Q: The target is peptide deformylase from Actinomycetes, possibly a single domain: MGLAAPQVGVELRIAVIEDPAPVPEEVRLARGRVPQPFRVLVNPAYEPVGGARAAFFEGCLSVPGWQAVVARPAEVRLTGQDEHGHALDEVFTGWPARIVQHETDHLDGVLYLDRAESRSLSSNQAVTERWAQPTPEEAARALGFELP

The starting design is a 93-residue minibinder: GRQTIRVVRGRLNGYRVTVAVVFDDDDDDIELYVIVEERPEDDDDDFFFDYKRLKVKVKDKEEYEKLKKLTENPDDDDDDVIKEIMEIVKKNQ

The two are predicted to dock like this:
Amino acid sequence: MGLAAPQVGVELRIAVIEDPAPVPEEVRLARGRVPQPFRVLVNPAYEPVGGARAAFFEGCLSVPGWQAVVARPAEVRLTGQDEHGHALDEVFTGWPARIVQHETDHLDGVLYLDRAESRSLSSNQAVTERWAQPTPEEAARALGFELP
Amino acid sequence: GRQTIRVVRGRLNGYRVTVAVVFDDDDDDIELYVIVEERPEDDDDDFFFDYKRLKVKVKDKEEYEKLKKLTENPDDDDDDVIKEIMEIVKKNQ
């Protein structure tokens, strides 16, 4: 009934996600971004669902001042537990799926830069001044990288 | 042994801080996983959580008991509780 999990001596992998999505409707629709309530993910893992991929600029406060375009599965299945030990098994799509992948990757020491188009690396100022479009097509054209 | 996770959130010095406090039935120690985040107020940043993970063990019995009490009935966004927890984190780094 109340099984002890996780095991004693095993280091926990804990991530949190939350996105109030305070963005204009155009950006929200273009990025598939919907509000994501605060959630705790314990020992999360994800796998792609289907073959669709999407690419957007990502940034992380661990790499201050920079952003780059990252292609990721558009839909993922997340497994793991919540902070109460209840099983999680949920499909995420769009920006929520991107958040889940980004945050889970951190637990394995993977930064968005490890997956990014190196040609897309841009300062925050460059993104604001030149790549402010809801999707990165103009950046891809101008900087010379492919989108999925 | 069993592990219990209690989560507290709040703001400290302009940052949003989440602390996951992990109690283990077999251990007198508490592990603190501190996640410091900053969330942009508008849509011009495509940033995700800034993942600063501090793993801190608390061995002092007074601090241990204080952490148990502080996290027993967590409120969302409790700045005073976060401030007290972070003082304990600093002493045990």

How does it sit?

A: The structures and binding outcomes here are all computed predictions, not experimental findings. The binder's strands lie across a largely hydrophobic target surface that includes Leu12, Ile14, Val16, Phe38, Val40 and Val42. Binder Arg9 forms a salt bridge with target Glu18, and a binder loop reaches target Arg33, Leu61 and His106.

Q: Take the binder swaps Gln3Tyr, Asp43Tyr and Phe49Pro. Gln3, in the first strand, rests on target Pro6 and Leu12; the two loop residues only graze the target. Does this mutant compromise binding?

A: No, it is a predicted improvement and becomes the current lead. Tyr3 keeps those contacts, adds target Ala4 and Ala5, and forms a backbone hydrogen bond with target Leu3. Tyr43 and Pro49 touch little, though no swap is isolated.

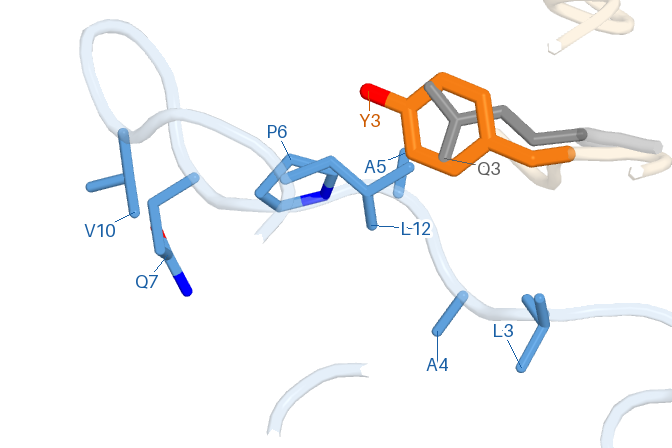
Gln3Tyr is shown with the old side chain gray, the new orange, and target residues including Leu3, Pro6 and Leu12 blue. Dashes in these pictures mark polar contacts in a single prediction; the description keeps to bonds found in a majority of the models.

Q: Near the binder's N-terminus, Arg2 hydrogen-bonds to the backbone of target Gly2. Does Arg2Asn bind more tightly?

A: No, predicted binding is essentially unchanged, and the lead stays. Asn2 only brushes target Leu3, Ala4 and Ala5, suggesting that bond is dispensable.

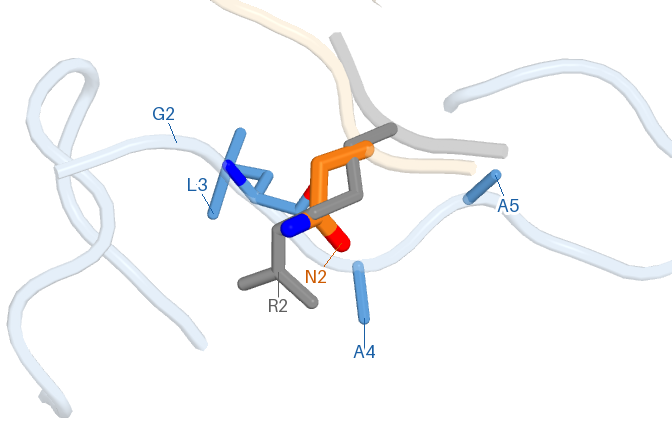
Arg2Asn appears beside target Gly2, Leu3, Ala4 and Ala5.

Q: Binder loop residue Phe47 contacts target Gly59, Gln67 and Asn124. Does Phe47Ile weaken binding?

A: No, it strengthens predicted binding and is carried forward. Ile47 meets target Gly59, Cys60, Leu61 and Gln67; a compact, branched side chain may fit there better than a ring.

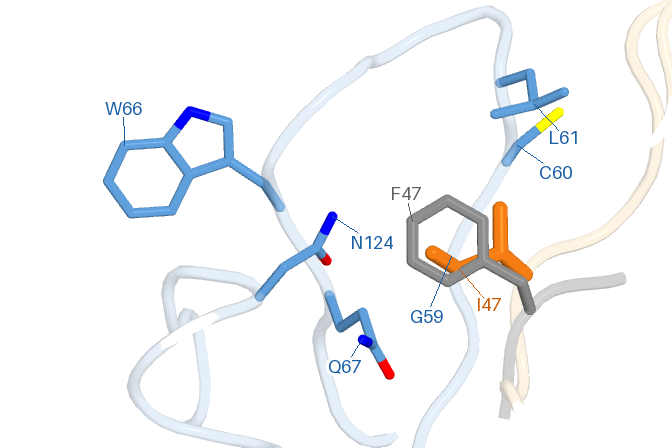
Phe47Ile appears with target Gly59, Cys60, Leu61 and Gln67.

Q: In that loop, Phe48 nestles among target Glu58, Cys60, Trp95, Ile99 and His102, and binder Tyr51 touches target Val16 and Glu103. Binder Gly1 has no steady partner. Where does Gly1His with Phe48Leu and Tyr51Asn stand?

A: Far behind the current lead, as modelled. Leu48 loses target Cys60 and Ile99, while His1 and Asn51 make only glancing contact. Removing two aromatic rings probably leaves space unfilled.

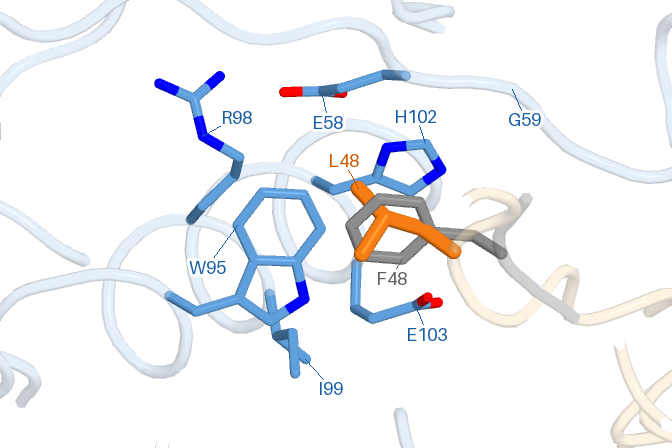
Phe48Leu is shown among target Trp95, Ile99 and His102.

Q: Binder Arg2 touches target Ala4, Tyr3 pairs with target Leu3, and fourth-strand Lys55 skims target Glu11. Would Arg2Asn, Tyr3Gln and Lys55Val together bind better or worse?

A: Worse, by prediction. The pose shifts, Asn2 and Val55 lack steady contacts, and Gln3 loses the backbone bond. That fits a role for tyrosine in holding the strand down.

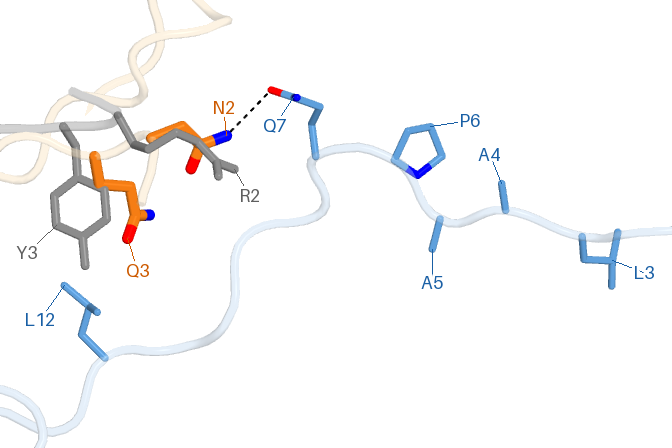
Tyr3Gln and Arg2Asn appear with target Leu3, Ala4, Pro6 and Leu12.

Q: Binder strand residues Arg9 and Arg39 engage target Glu18, by a salt bridge and a hydrogen bond to its backbone; loop Asp45 grazes target Arg33. Do Arg9Tyr, Arg39Glu and Asp45Ser make a weaker binder?

A: Yes, a weaker one is predicted. Tyr9 rests on target Phe38 and Ser45 gains a backbone hydrogen bond with target Arg33, but both links to Glu18 vanish. Glu39 puts a negative charge near that acid, probably repelling it.

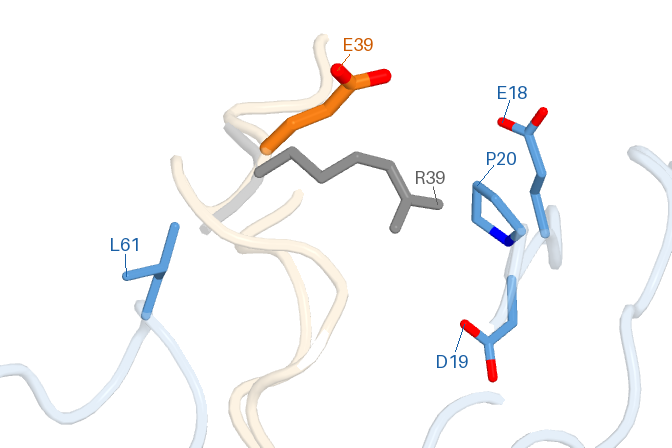
Arg39Glu is shown near target Glu18, Asp19 and Pro20.

Q: Binder Tyr3 lies on target Ala5, Pro6 and Leu12, loop Asp44 on target Val23, and Tyr51 on target Val16 and Glu103. Do Tyr3Trp, Asp44Ile and Tyr51Arg compromise binding?

A: Yes, predicted binding suffers, although Trp3 keeps tyrosine's contacts and Arg51 gains a salt bridge with target Glu103. Ile44 leaves target Val23, and binder Arg39 loses its hydrogen bond. The contacts single out no cause.

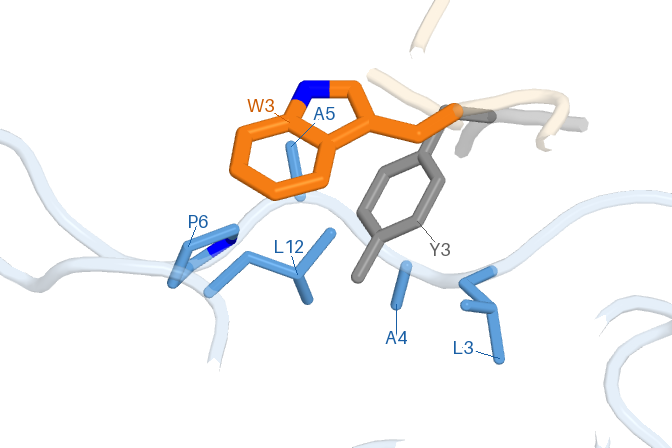
Tyr3Trp appears against target Leu3, Ala5, Pro6 and Leu12.

Q: Second-strand Ala20 of the binder skims target Ile14, and Tyr43 touches target Pro20, Pro22 and Arg33. Binder Asp46 has a salt bridge with target Arg31 and a backbone bond with target Gly59. Do Ala20Arg, Tyr43Gln and Asp46His tighten binding?

A: No, computed binding is far weaker. Arg20 reaches target Glu18 and His46 bonds to target Gln67, but Gln43 touches little, the Arg31 bridge disappears and binder Tyr3 loses its pairing with target Leu3. The pose shifts, perhaps to accommodate the bulkier arginine or the altered loop.

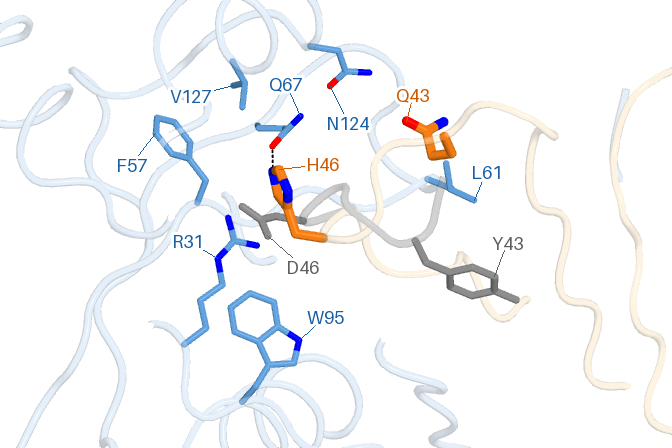
Asp46His and Tyr43Gln appear with target Arg31, Phe57, Gln67 and Asn124.

Q: Besides its packing, binder Phe48 makes backbone hydrogen bonds with target Gly59 and Leu61. Does Phe48Val alone weaken binding?

A: Yes, in the prediction it does. Val48 retains only target His102, and both bonds go. Valine seems too short to span the pocket the ring fills.

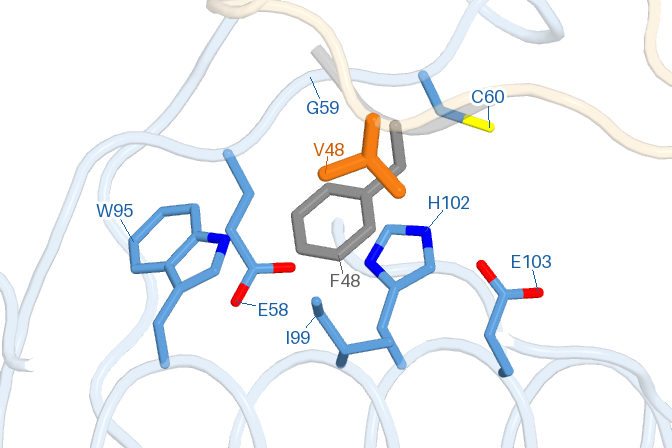
Phe48Val is shown among target Gly59, Trp95, Ile99 and His102.

Q: Binder Arg2 touches target Ala4, first-strand Ile5 sits against target Leu3 and Glu83, and Arg39 bonds to target Glu18. Where does the mutant with Arg2Tyr, Ile5Glu and Arg39Pro stand?

A: Far behind in predicted binding. None of the new residues makes firm contact, and binder Tyr3 loses its backbone bond. A charge on a hydrophobic surface and a proline in a strand are both plausible costs.

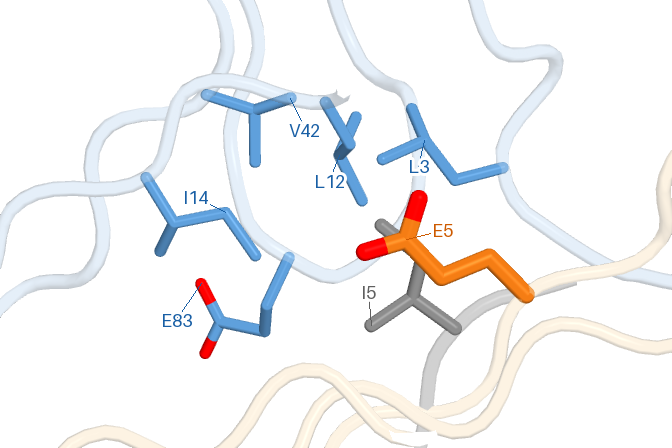
Ile5Glu appears with target Leu3, Leu12, Val42 and Glu83.

Q: Asp79, in the binder's second helix, has no steady target contact. Would Asp79Ser bind better or worse?

A: Worse, as modelled. Ser79 is also off the interface, yet binder Tyr43 loses target Pro20, Pro22 and Arg33. The contacts leave this distant effect unexplained.

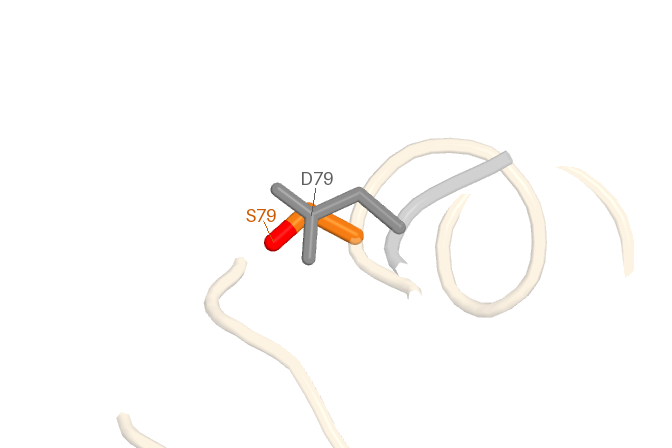
Asp79Ser is shown with no target residue close enough to draw.

Q: Binder Ile47 lies against target Gly59, Cys60, Leu61 and Gln67. Does Ile47Ala make a weaker binder?

A: Yes, it is expected to be weaker. Ala47 merely brushes target Arg33, and neighbouring loop contacts rearrange. A methyl group probably cannot replace isoleucine's packing in this setting.

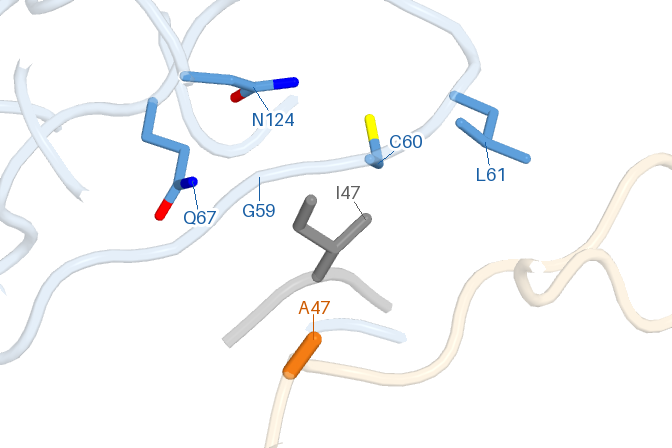
Ile47Ala appears beside target Gly59, Cys60, Leu61 and Gln67.

Q: Binder Arg2 touches target Ala4, second-strand Arg16 forms a salt bridge with target Glu18, and Phe48 fills its pocket. Do Arg2Met, Arg16Tyr and Phe48Leu compromise binding?

A: Yes, severely, according to the prediction. Met2 spreads over target Gly2, Leu3 and Ala4, but Tyr16 disengages and Leu48 again misses target Cys60 and Ile99. The lost bridge and poorer pocket fit may both contribute.

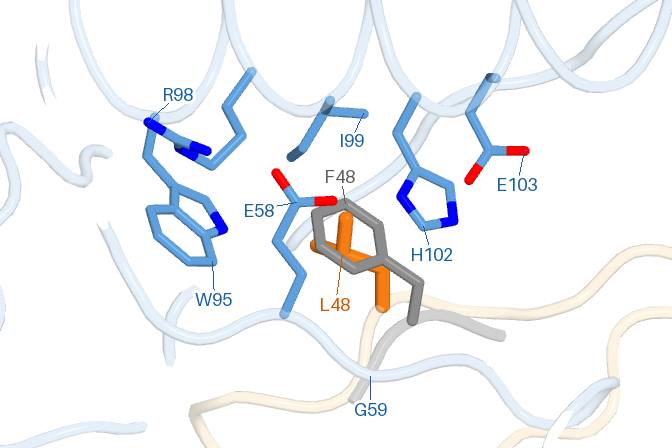
Phe48Leu appears with target Glu58, Trp95, Ile99 and His102.

Q: Binder Ile5 contacts target Leu3 and Glu83. Does Ile5Pro bind more tightly?

A: No, modelled binding is weaker. Pro5 scarcely reaches target Glu83, and binder Tyr3 loses its backbone bond. Glutamate here accompanies the same loss, so isoleucine's hydrophobic bulk may help seat the strand.

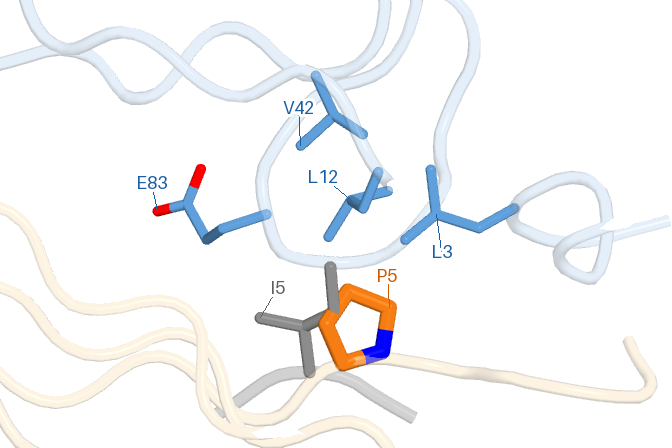
Ile5Pro is shown near target Leu3, Leu12, Val42 and Glu83.

Q: On the binder's third strand, Tyr33 touches target Leu12 and Ile14, and Glu37 sits near the like-charged target Glu18. Binder Ile47 still contacts target Gly59 through Leu61. Do Tyr33Glu, Glu37Phe and Ile47Ala weaken binding?

A: No, they strengthen predicted binding, and this mutant becomes the current lead. The pose shifts and Phe37 covers target Ile14, Ala15 and Val16, while Glu33 and Ala47 touch little. Trading repulsion for hydrophobic packing plausibly outweighs Ile47Ala, which is unfavorable alone, but Glu37Phe is not isolated.

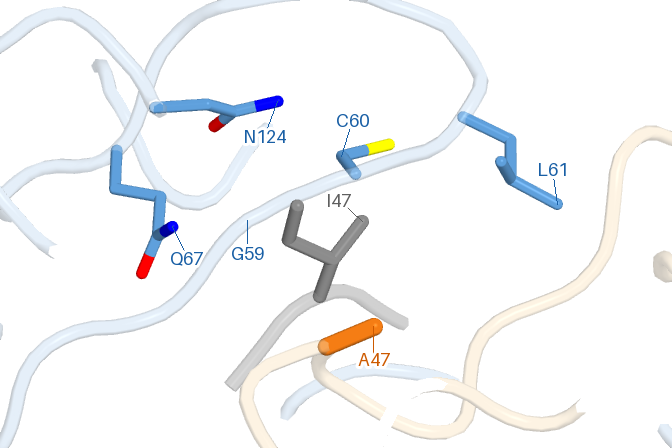
Ile47Ala is shown with target Gly59, Cys60, Leu61 and Gln67.

Q: In this lead, binder Tyr3 pairs with target Leu3, loop Asp50 contacts target Cys60 and bonds to the Leu61 backbone, and fourth-strand Lys52 rests on that leucine. Where does Tyr3Thr with Asp50Met and Lys52Ile stand?

A: Far behind, by prediction. Thr3 and Met50 lose their hydrogen bonds, though Met50 still touches target Cys60 and Leu61, and Ile52 disengages. Loosening two regions together may explain the drop.

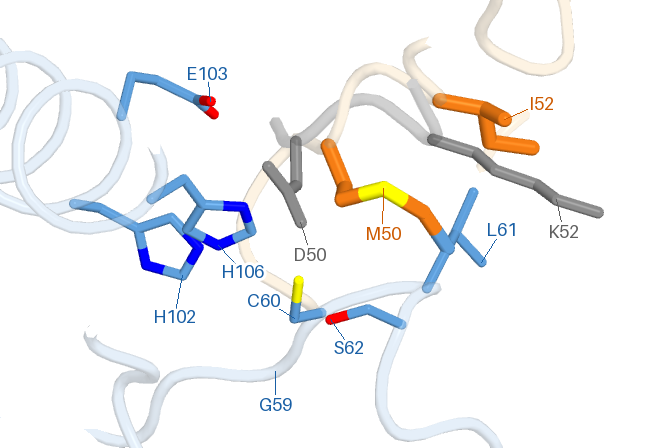
Asp50Met and Lys52Ile appear with target Cys60, Leu61 and Glu103.

Q: Glu38, on the binder's third strand, only grazes target Leu61. Would Glu38Gln bind better or worse?

A: Neither; the prediction is about the same, so the lead stays. Gln38 is equally peripheral, suggesting the charge matters little there.

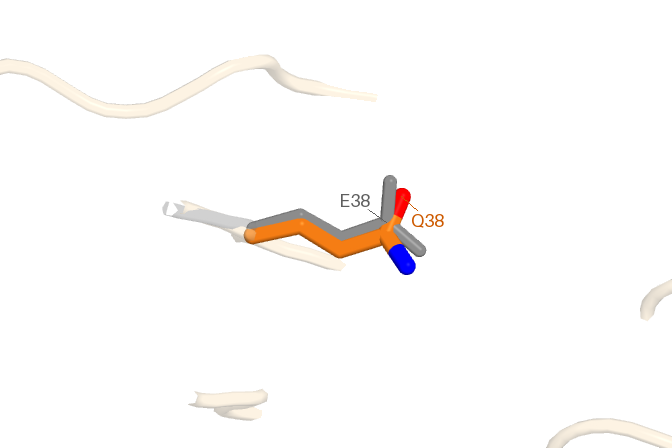
Glu38Gln is shown with no target residue within drawing range.

Q: Binder Asp45 touches target Pro22, Phe48 occupies its pocket, and Asp50 sits near target Glu103 while bonding to target Leu61. Do Asp45Glu, Phe48Ser and Asp50Glu make a weaker binder?

A: Yes, weaker as computed. Glu45 hydrogen-bonds to target Gln67, and Glu50 to target Cys60, Leu61 and His102, but Ser48 hardly touches the pocket. The added polar contacts apparently cannot replace the ring.

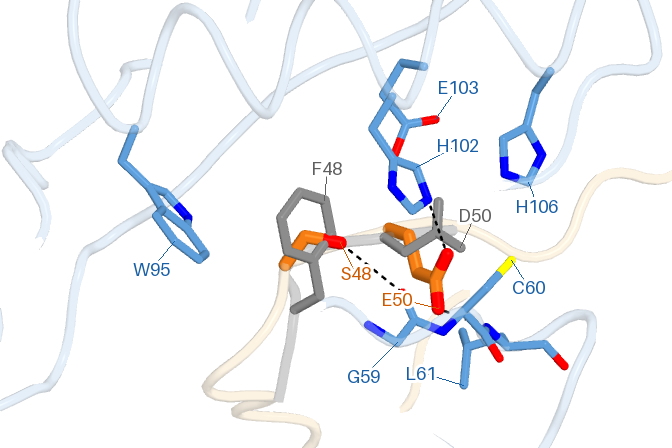
Asp50Glu and Phe48Ser appear among target Cys60, Leu61, Trp95 and His102.

Q: Which design is best overall?

A: The one carrying Gln3Tyr, Tyr33Glu, Glu37Phe, Asp43Tyr, Phe47Ala and Phe49Pro. It has a confidently modelled interface and is predicted to bind far better than the start: GRYTIRVVRGRLNGYRVTVAVVFDDDDDDIELEVIVFERPEDYDDDAFPDYKRLKVKVKDKEEYEKLKKLTENPDDDDDDVIKEIMEIVKKNQ

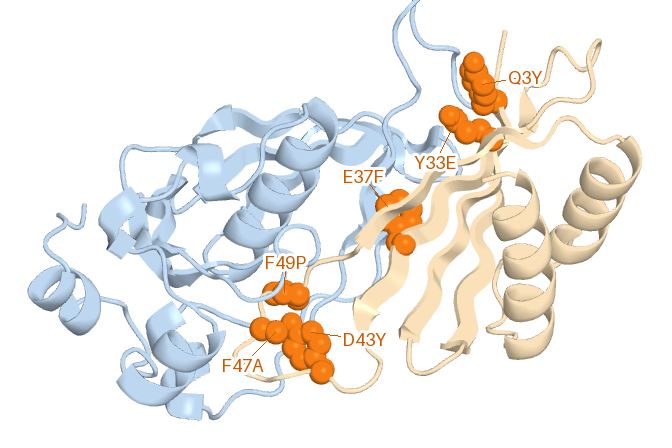
The final complex shows the target pale blue, the binder pale orange, and side chains differing from the start as orange spheres.

Q: What does this target want from a binder?

A: The predictions favor hydrophobic contact in two regions. On the binder's strands, Tyr3 pairs with target Leu3, Ile5 and Val7 cover the nonpolar surface, and Phe37 lies over target Ile14 through Val16. In the binder's loop, aromatic Phe48 fills the pocket lined by target Trp95, Ile99 and His102. Single swaps support Ile5 and Phe48; the case for Tyr3 and Phe37 rests on combinations.

Around these, the predictions favor binder arginines at 9 and 39 facing target Glu18, and a hydrogen-bonding side chain at 50. Binder position 47 depends on context: isoleucine beats phenylalanine and alanine in single swaps, yet the best design has alanine. They disfavor smaller side chains at 48, proline or an acid at 5, and probably negative charge near target Glu18.